# Mutating a minibinder against a pentapeptide repeat protein from Aureispira

A binding site made of loops, in which greasy side chains lie among charged and polar ones, poses a problem of matching. A binder has to cover the nonpolar patches without stripping water from charged groups that it cannot pair. The target here, a pentapeptide repeat-containing protein from Aureispira (possibly a single domain of it), presented such a site to a 65-residue minibinder. All structures and effects on binding were computed with a model, and none was measured.

Target sequence: MSSKITEDKKFEKIDYSEASIKNQKFENCEFSYCNFNSCDISGITFVDCTFDNCDFSMSRNKDTALKAVRFIDCKLVGFNFNDCNDFLFSVDFENCNLSYSSFFELKLPKTQFKNCNLEKVDFASADISSSVFDNCDLKNAIFDFTNMEKANFQNAVNYIINPESNRINKAVFAKEGLVGLLGKYDIVVA

Starting binder: MKEEKKYTFEELLEMASELTDAMSEVLREEGYPTGGFDKEKYKKLRKEQFEAVRAIMKGNYIKDN

Folding the sequences together gives this model.
């Protein structure tokens, strides 16, 4: 069953909301101001694609492939990246709302998160080693059984990370953020 | 298919927050024999949270004023 392949196209202001899109592969495509809210994108492959000002909130994405995909100014509220096909999974995010999204059990080393809302994001059992969280809000994000070796949290805020249940070797934290490693002890910081 | 409105906006927010806490508790349960936690319970809680957040995003809630 061959996928339809679309290459080198630019899509603007298309409303896919609540649609079901089947058996397509997009390579080196750009989507701008496209609405994928609650869209079923299951089984679609995106390779070398950029999404700019798109809304993927609450999309359904079983076996969706994301290979070298960039999200810029996107809404991805509640997006379950862990439902994606994990073969060659590679994403980067800038200015995105990823609140309530999930990377549960996913491998995403060396991933860039820039200026993102990551409130209540699920990183449990994920590999985010060497990833960068630049100007990101991690309030109530879940970190347990997470490999964050060499991950850079220097410019991230509001994280609570238990060192006893996570791999934090060589991770970078700002001095002001070190209290986030002590959250289980419920201390008062002055 | 339109869902019946059962909860206020505030109730849905509280449900989503409580489900985050419940998911975290599953991850910390000791003695579970495989993987260190109950993955099926975790996935069920995640699905329930997804539906609560979806209701909020679609405005599917009782207005409490």
């Amino acid at each position: 069953m061959s996928s339809k392949i679309t290459e080198d196209k630019k899509f603007e202001k298309i409303d896919y909301s609540e649609a079901s899109i089947k058996n397509q592969k997009f390579e080196n495509c750009e989507f701008s101001y496209c609405n994928f809210n609650s869209c079923d994108i299951s089984g679609i492959t995106f390779v070398d694609c950029t999404f700019d000002n798109c809304d993927f909130s609450m999309s359904r994405n079983k076996d969706t492939a994301l290979k070298a995909v960039r999200f810029i100014d996107c809404k991805l509220v509640g997006f379950n990246f862990n439902d994606c096909n994990d073969f060659l999974f590679s994403v980067d995010f800038e200015n995105c709302n990823l609140s309530y999204s999930s990377f549960f059990e996913l491998k995403l080393p060396k991933t860039q998160f820039k200026n993102c809302n990551l409130e209540k994001v699920d990183f449990a059992s994920a590999d985010i080693s060497s990833s960068v969280f630049d100007n990101c809000d991690l309030k109530n994000a879940i970190f347990d059984f997470t490999n964050m070796e060499k991950a850079n949290f220097q410019n991230a805020v509001n994280y609570i990370i238990n060192p006893e249940s996570n791999r934090i070797n060589k991770a970078v934290f700002a001095k002001e953020g070190l209290v986030g490693l002590l959250g289980k002890y419920d201390i008062v910081v002055a | 298919m339109k869902e019946e409105k059962k909860y206020t906006f505030e109730e849905l927010l509280e449900m989503a927050s409580e489900l985050t806490d419940a998911m975290s508790e599953v991850l910390r349960e000791e003695g579970y024999p495989t993987g260190g936690f109950d993955k099926e319970k975790y996935k069920k809680l995640r699905k329930e949270q997804f539906e609560a957040v979806r209701a909020i995003m679609k405005g599917n809630y009782i207005k409490d004023n």

A script chose the mutations, and each mutant was made from, and compared with, the best design so far. The starting binder, built around two helices and a connecting loop, could not be placed on the target with confidence.

## L27E

L27E, in the binder's first helix, was predicted to weaken binding. The mutation exchanged a hydrophobic side chain for a negatively charged one. Neither version had a reliable position on the target, so there were no dependable contacts to explain the difference.

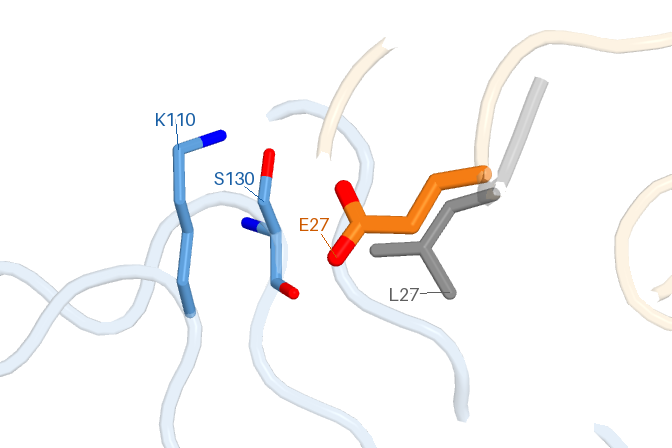
L27E near target Lys110 and Ser130, with the old binder laid onto the new pose, the old side chain in gray, the new one in orange and target residues in blue. These views use one predicted model apiece and draw its polar contacts as dashes; a bond that most other predictions lack is treated as absent in the text.

## L27A

The L27A mutant was a poorer predicted binder than the starting design. Alanine suits a helix but offers only a methyl group in place of leucine's branched chain. The binding mode remained uncertain, and the loss could not be traced to a particular contact.

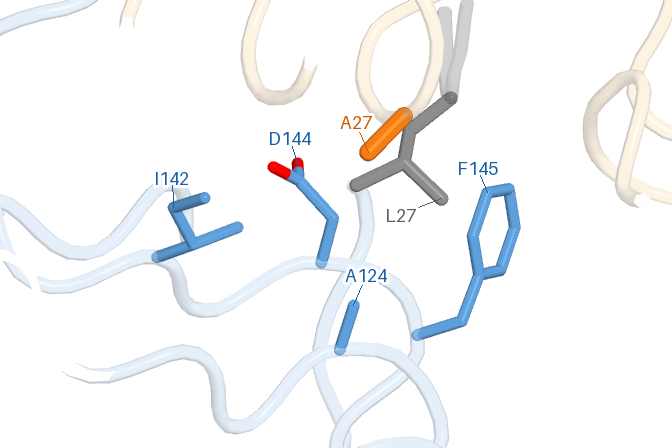
L27A with target Ala124, Ile142, Asp144 and Phe145.

## L27I

With L27I, the modelled interaction got weaker. Isoleucine matches leucine in size and hydrophobicity but branches closer to the backbone, which helices tolerate less well. Without a trustworthy complex, that explanation was only a possibility. The starting design remained the best so far.

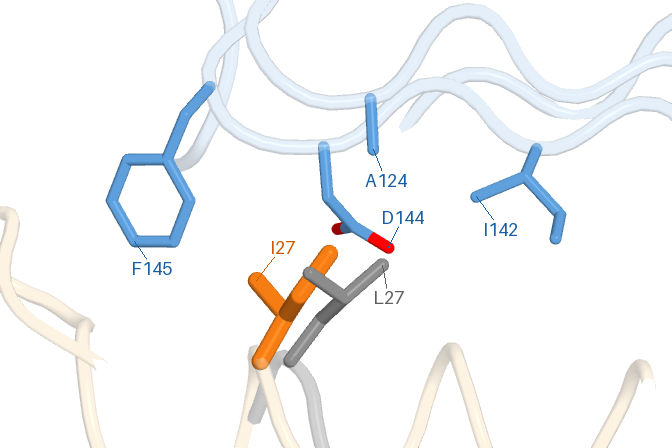
L27I beside target Ala124, Ile142, Asp144 and Phe145.

## M57E

M57E, in the second helix, improved the modelled interface greatly, and the binder now took up a well-defined position on the target. No contacts could be assigned to the original methionine. Binder Glu57 lay against target Met58 and Val77 and formed a salt bridge with target Lys75.

Glutamate appeared to suit this spot because its methylene groups can rest on nonpolar neighbors while its carboxylate pairs with a positive charge. Methionine can do only the first, so the charge pair may have helped to settle the binder in one orientation. The mutation was carried forward.

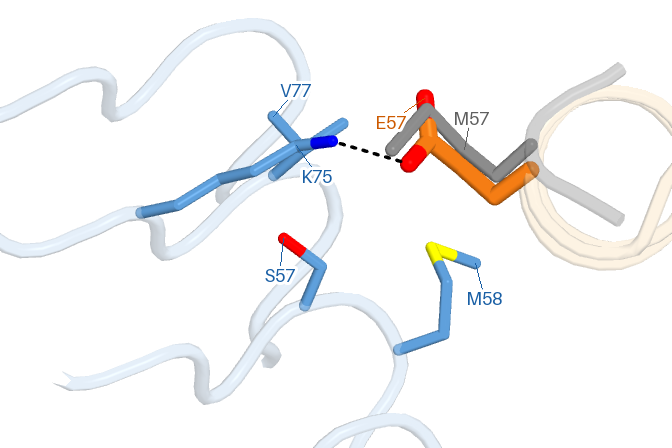
M57E with target Ser57, Met58, Lys75 and Val77.

## R54E

R54E made the modelled interface deteriorate relative to the M57E design. Binder Arg54, in the second helix, had leaned on target Met58 while sitting close to the like charge of target Arg60. Glutamate kept the Met58 contact and removed that apparent repulsion, but formed no salt bridge with Arg60. Elsewhere, binder Tyr32 gained a contact with target Phe145. These changes did not account for the loss, and the mutant showed that reversing an awkward-looking charge need not help.

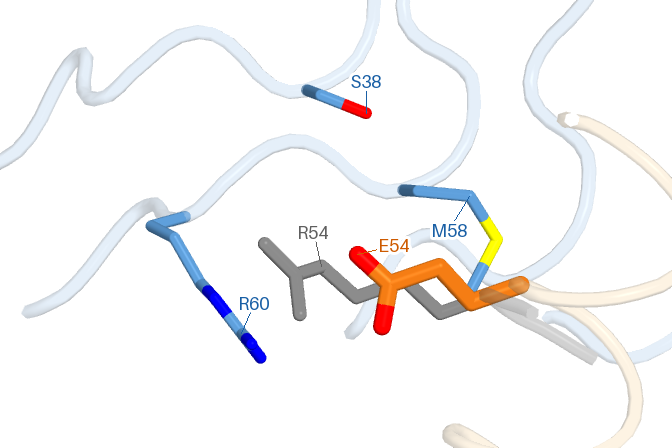
R54E with target Ser38, Met58 and Arg60.

## T34I

A much poorer predicted binder resulted from T34I, and its position on the target became uncertain. Thr34 lay in the binder's connecting loop and had made no consistent contact with the target, so no lost interaction explained the outcome. One possibility is that threonine's hydroxyl group, which isoleucine lacks, helped to shape the loop.

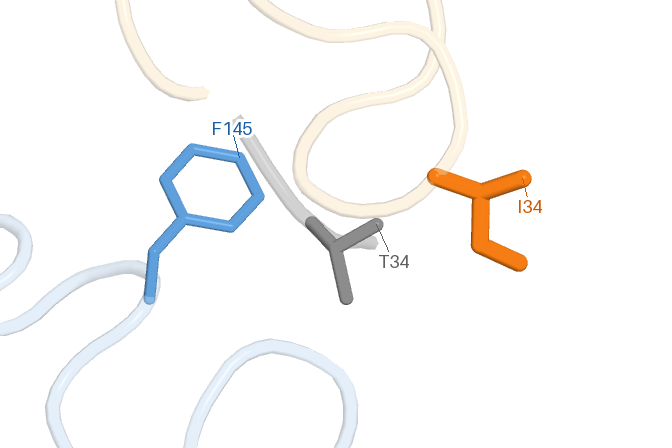
T34I near target Phe145, with the mutant laid onto the earlier design's pose.

## Y42N

Y42N was predicted to weaken binding sharply. Binder Tyr42, in the second helix, had rested against target Phe104 and Asp122 and formed a hydrogen bond with Asp122. The asparagine mutant had no dependable binding mode. Asparagine can form hydrogen bonds, but it is much shorter and has no ring, so it probably could neither cover Phe104 nor reach the aspartate as tyrosine had.

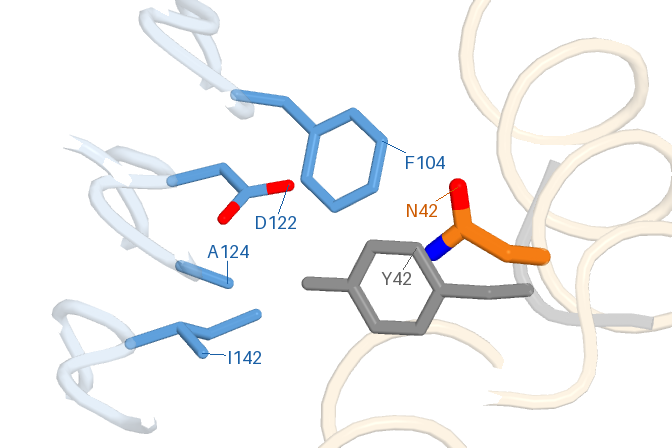
Y42N with target Phe104, Asp122, Ala124 and Ile142, the mutant laid onto the earlier design's pose.

## L27M

The modelled interaction got weaker with L27M. In the complex defined after M57E, binder Leu27 sat against target Ala124, Asp144 and Phe145, and methionine touched the same residues. Binder Tyr32 also gained a contact with target Phe145, as did binder Phe50 with target Gly78, so the contacts alone did not explain the decline. Leucine's branched shape may have fitted this patch more snugly than the flexible, linear methionine.

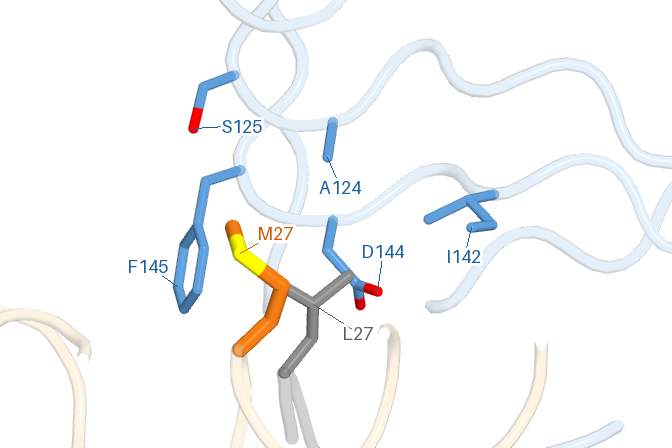
L27M with target Ala124, Ser125, Ile142, Asp144 and Phe145.

## R54Q

With R54Q, the modelled interface deteriorated severely and the binder could no longer be placed reliably. Glutamine removed the positive charge near target Arg60 and shortened the side chain that had touched target Met58. Since both a neutral and an acidic replacement fared worse, arginine seemed to contribute something that outweighed the repulsion, perhaps its long reach across the methionine. Why glutamine did so much worse than the similarly sized glutamate was unclear.

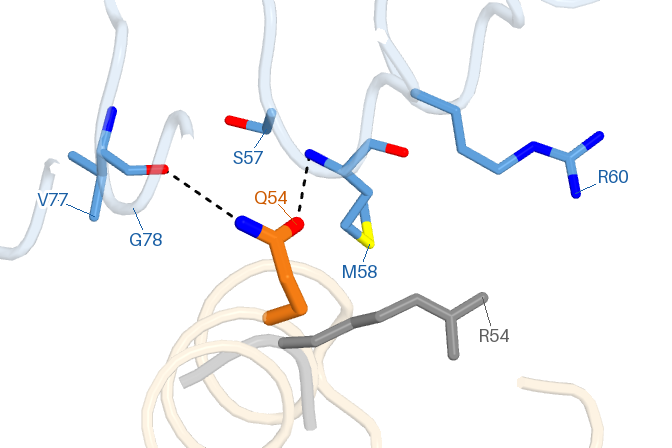
R54Q with target Ser57, Met58, Arg60, Val77 and Gly78.

## Y42W/R54Q

The double mutant Y42W/R54Q was a far poorer predicted binder, with no well-defined position on the target. Tryptophan kept an aromatic ring where binder Tyr42 had met target Phe104, but it is bulkier and lacks the hydroxyl group suited to target Asp122. However, R54Q alone had already caused a large loss, so this mutant did not establish whether tryptophan is tolerated at position 42.

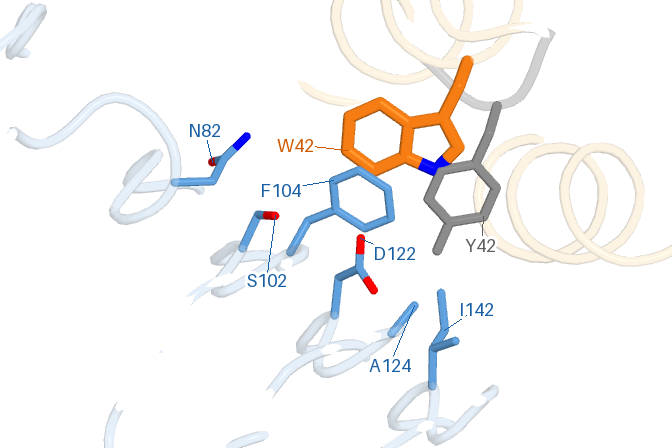
Y42W with target Asn82, Ser102, Phe104, Asp122, Ala124 and Ile142.

## V53A

V53A made the modelled interaction much weaker and left the binding mode unresolved. Binder Val53, one helical turn from Glu57, had lain against target Tyr100. Alanine lacks valine's two methyl branches and probably left a gap beside the aromatic ring. The size of the effect suggested that even a small hydrophobic side chain could be an important support for this helix on the target.

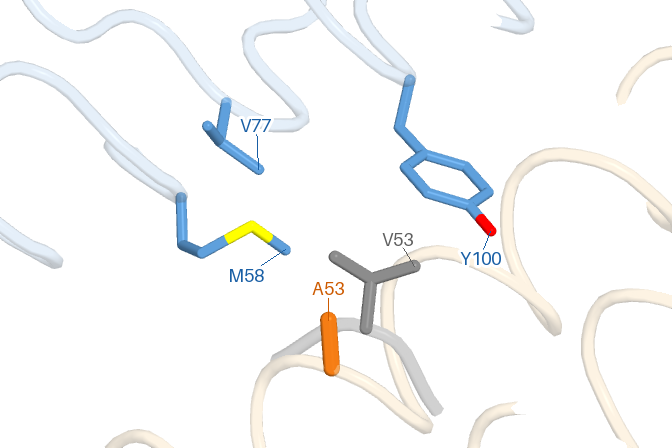
V53A with target Met58, Val77 and Tyr100, the mutant laid onto the earlier design's pose.

## Q49N/R54K

Together, Q49N and R54K were predicted to weaken binding greatly, and the complex lost its defined arrangement. Both mutations in the second helix were chemically conservative. Asparagine kept the amide of binder Gln49 but shortened a side chain that had touched target Tyr100. Lysine kept the charge of binder Arg54 but gave up its flat guanidinium group, in a position next to target Met58. Lost reach or surface at either site could have been responsible, as neither mutation was tested alone.

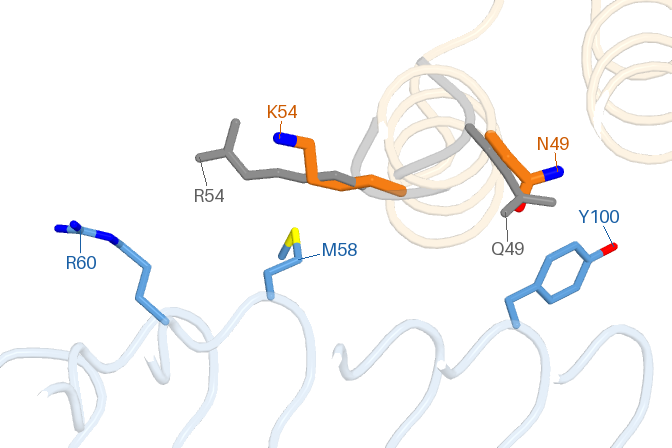
Q49N/R54K with target Met58, Arg60 and Tyr100.

## T20N

The modelled interface deteriorated markedly with T20N, which also left the binder's placement in doubt. Binder Thr20, in the first helix, had been in contact with target Ile142. Threonine carries a methyl group that can meet such a hydrocarbon side chain, whereas asparagine ends in a polar amide. The loss of that nonpolar contact was a plausible cause.

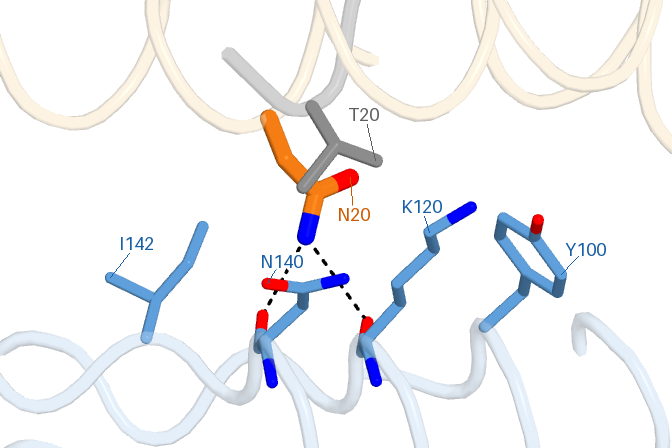
T20N with target Tyr100, Lys120, Asn140 and Ile142.

## S24K

S24K gave a better predicted binder. Binder Ser24, one turn along from Thr20, had only grazed target Ile142, while lysine made full contact with it. Binder Arg28 also came to rest against target Asp144.

No salt bridge was seen for Lys24, so the benefit probably came from its long hydrocarbon stem, which can cover isoleucine while the charged tip stays in water. The mutation was retained, and S24K/M57E became the best design so far.

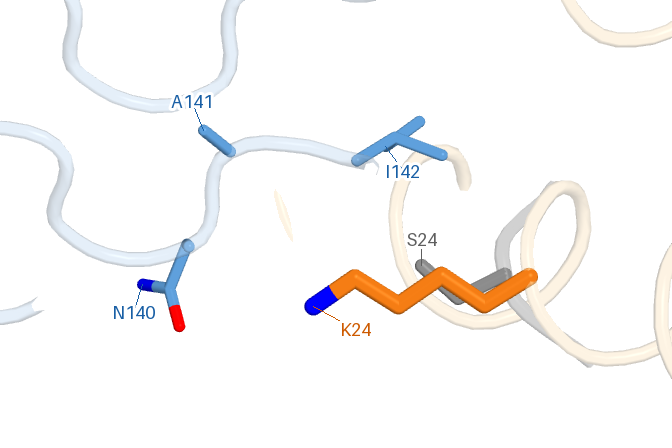
S24K with target Asn140, Ala141 and Ile142.

## F50W/K58Q

F50W/K58Q, both in the second helix, was predicted to strengthen binding. Binder Phe50 had lain against target Met58. Tryptophan preserved that contact and added a hydrogen bond to the backbone of target Gly78, which its ring NH allows and phenylalanine cannot offer. Binder Lys58 had scarcely reached target Ser38, whereas glutamine formed a hydrogen bond with it. Binder Lys39 also gained a contact with target Phe104.

Each new side chain thus found a polar partner, but their separate contributions were unknown because they were introduced together. Both were carried forward alongside S24K and M57E.

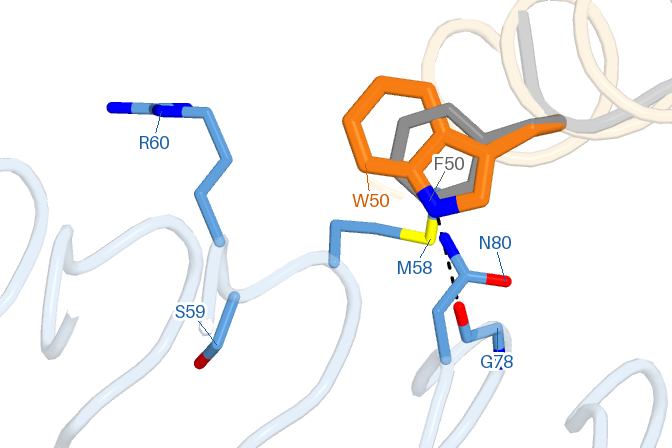
F50W with target Met58, Ser59, Arg60, Gly78 and Asn80.

## L27K/F37L

With L27K/F37L, the modelled interaction became far weaker and no reliable complex remained. Binder Leu27 had covered target Ala124, Asp144 and Phe145, while binder Phe37, in the loop, had touched target Phe104 and Phe145. Lysine brought a charge to a partly hydrophobic patch, and leucine removed a ring from an aromatic cluster. Either could have disrupted the packing around Phe145, and the double mutant did not distinguish them. Any attraction between lysine and Asp144 was evidently insufficient to compensate.

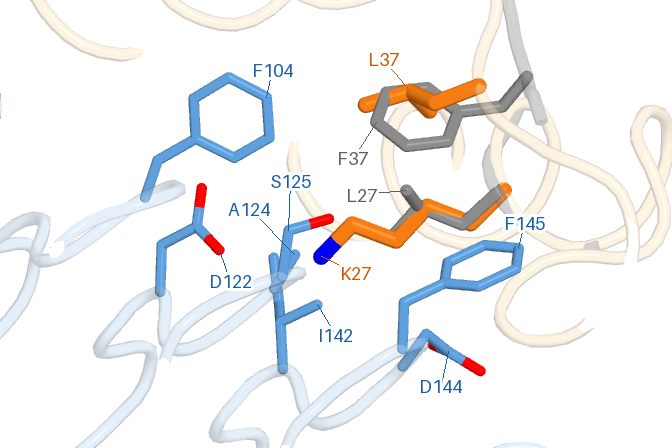
L27K/F37L with target Phe104, Asp122, Ala124, Ile142, Asp144 and Phe145, the mutant laid onto the earlier design's pose.

## L27A

L27A, now made in the S24K/F50W/M57E/K58Q background, was predicted to weaken binding. Alanine still touched target Asp144 but lost leucine's contacts with target Ala124 and Phe145. The neighboring binder Arg28 also lost its packing against Asp144. The result agreed with the same mutation in the starting design, and this time the contacts suggested a reason: alanine was too small to span the patch.

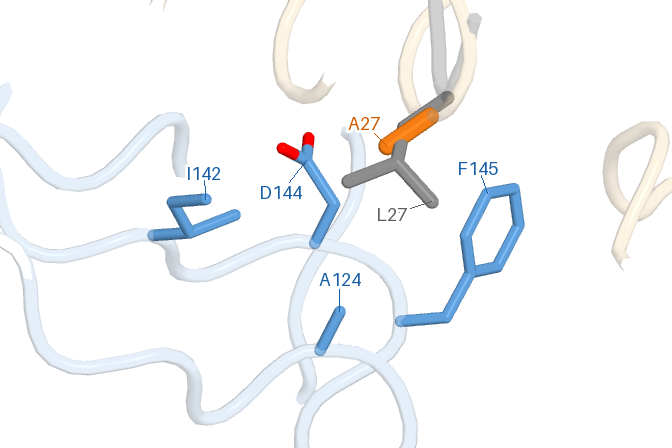
L27A with target Ala124, Ile142, Asp144 and Phe145.

## A55R

A55R left the modelled interface essentially unchanged. Neither alanine nor arginine at this position in the second helix made a persistent contact with the target. The larger, charged side chain presumably pointed into solvent, and the mutation was not kept.

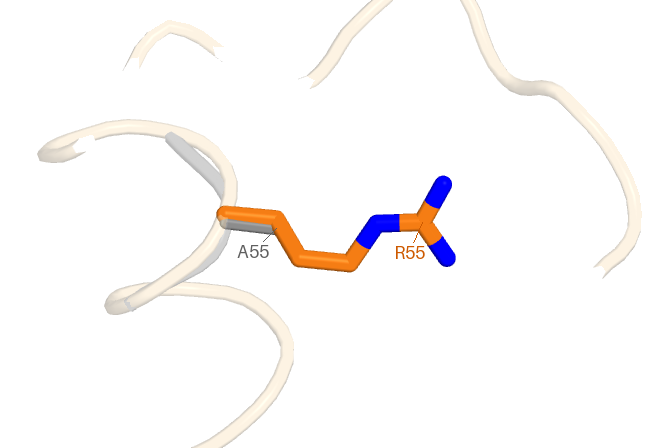
A55R, with no target residue close enough to be drawn.

## The final design and what the target favors

The best design overall was S24K/F50W/M57E/K58Q. It was a far better predicted binder than the starting design, and its interface was modelled with confidence.

Final binder: MKEEKKYTFEELLEMASELTDAMKEVLREEGYPTGGFDKEKYKKLRKEQWEAVRAIEQGNYIKDN

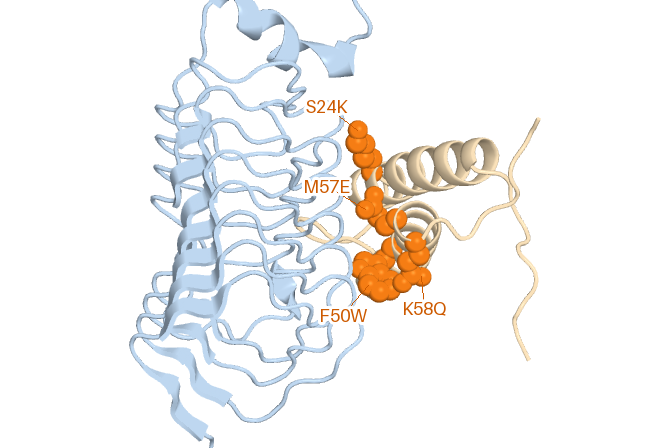
The whole final complex, with the target in pale blue, the binder in pale orange and the side chains that differ from the start as orange spheres.

Along the binder's second helix, the predictions favored nonpolar contact combined with well-placed polar groups. Glutamate at position 57, paired with target Lys75, gave the largest gain. Binder Trp50, Val53 and Arg54 joined it around target Met58, while Gln49 and Val53 met target Tyr100. Tyrosine at position 42 supplied both a ring for target Phe104 and a hydrogen bond to target Asp122. Trp50 and Gln58, favored as a pair, bonded to the target's Gly78 backbone and Ser38, respectively. Binder Arg46 formed hydrogen bonds with target Asn80 and the backbone of Gly78 and Tyr100, and binder Lys39 paired with target Glu105, although neither was mutated.

On the first helix and loop, the predictions favored side chains with enough hydrocarbon to cover the target's exposed hydrophobic residues. Binder Thr20, Met23 and Lys24 gathered around target Ile142, and Leu27 and Phe37 met target Phe145, with binder Arg28 forming a salt bridge to the adjacent Asp144. Leucine outperformed every replacement tried at position 27.

The predictions disfavored shrinking binder Tyr42 or Val53, placing asparagine at position 20, and exchanging Arg54 for glutamate or glutamine merely to relieve its like-charge contact. They also cautioned against treating residues outside the interface as free to change: position 55 accepted arginine, but the loop did not tolerate isoleucine in place of Thr34.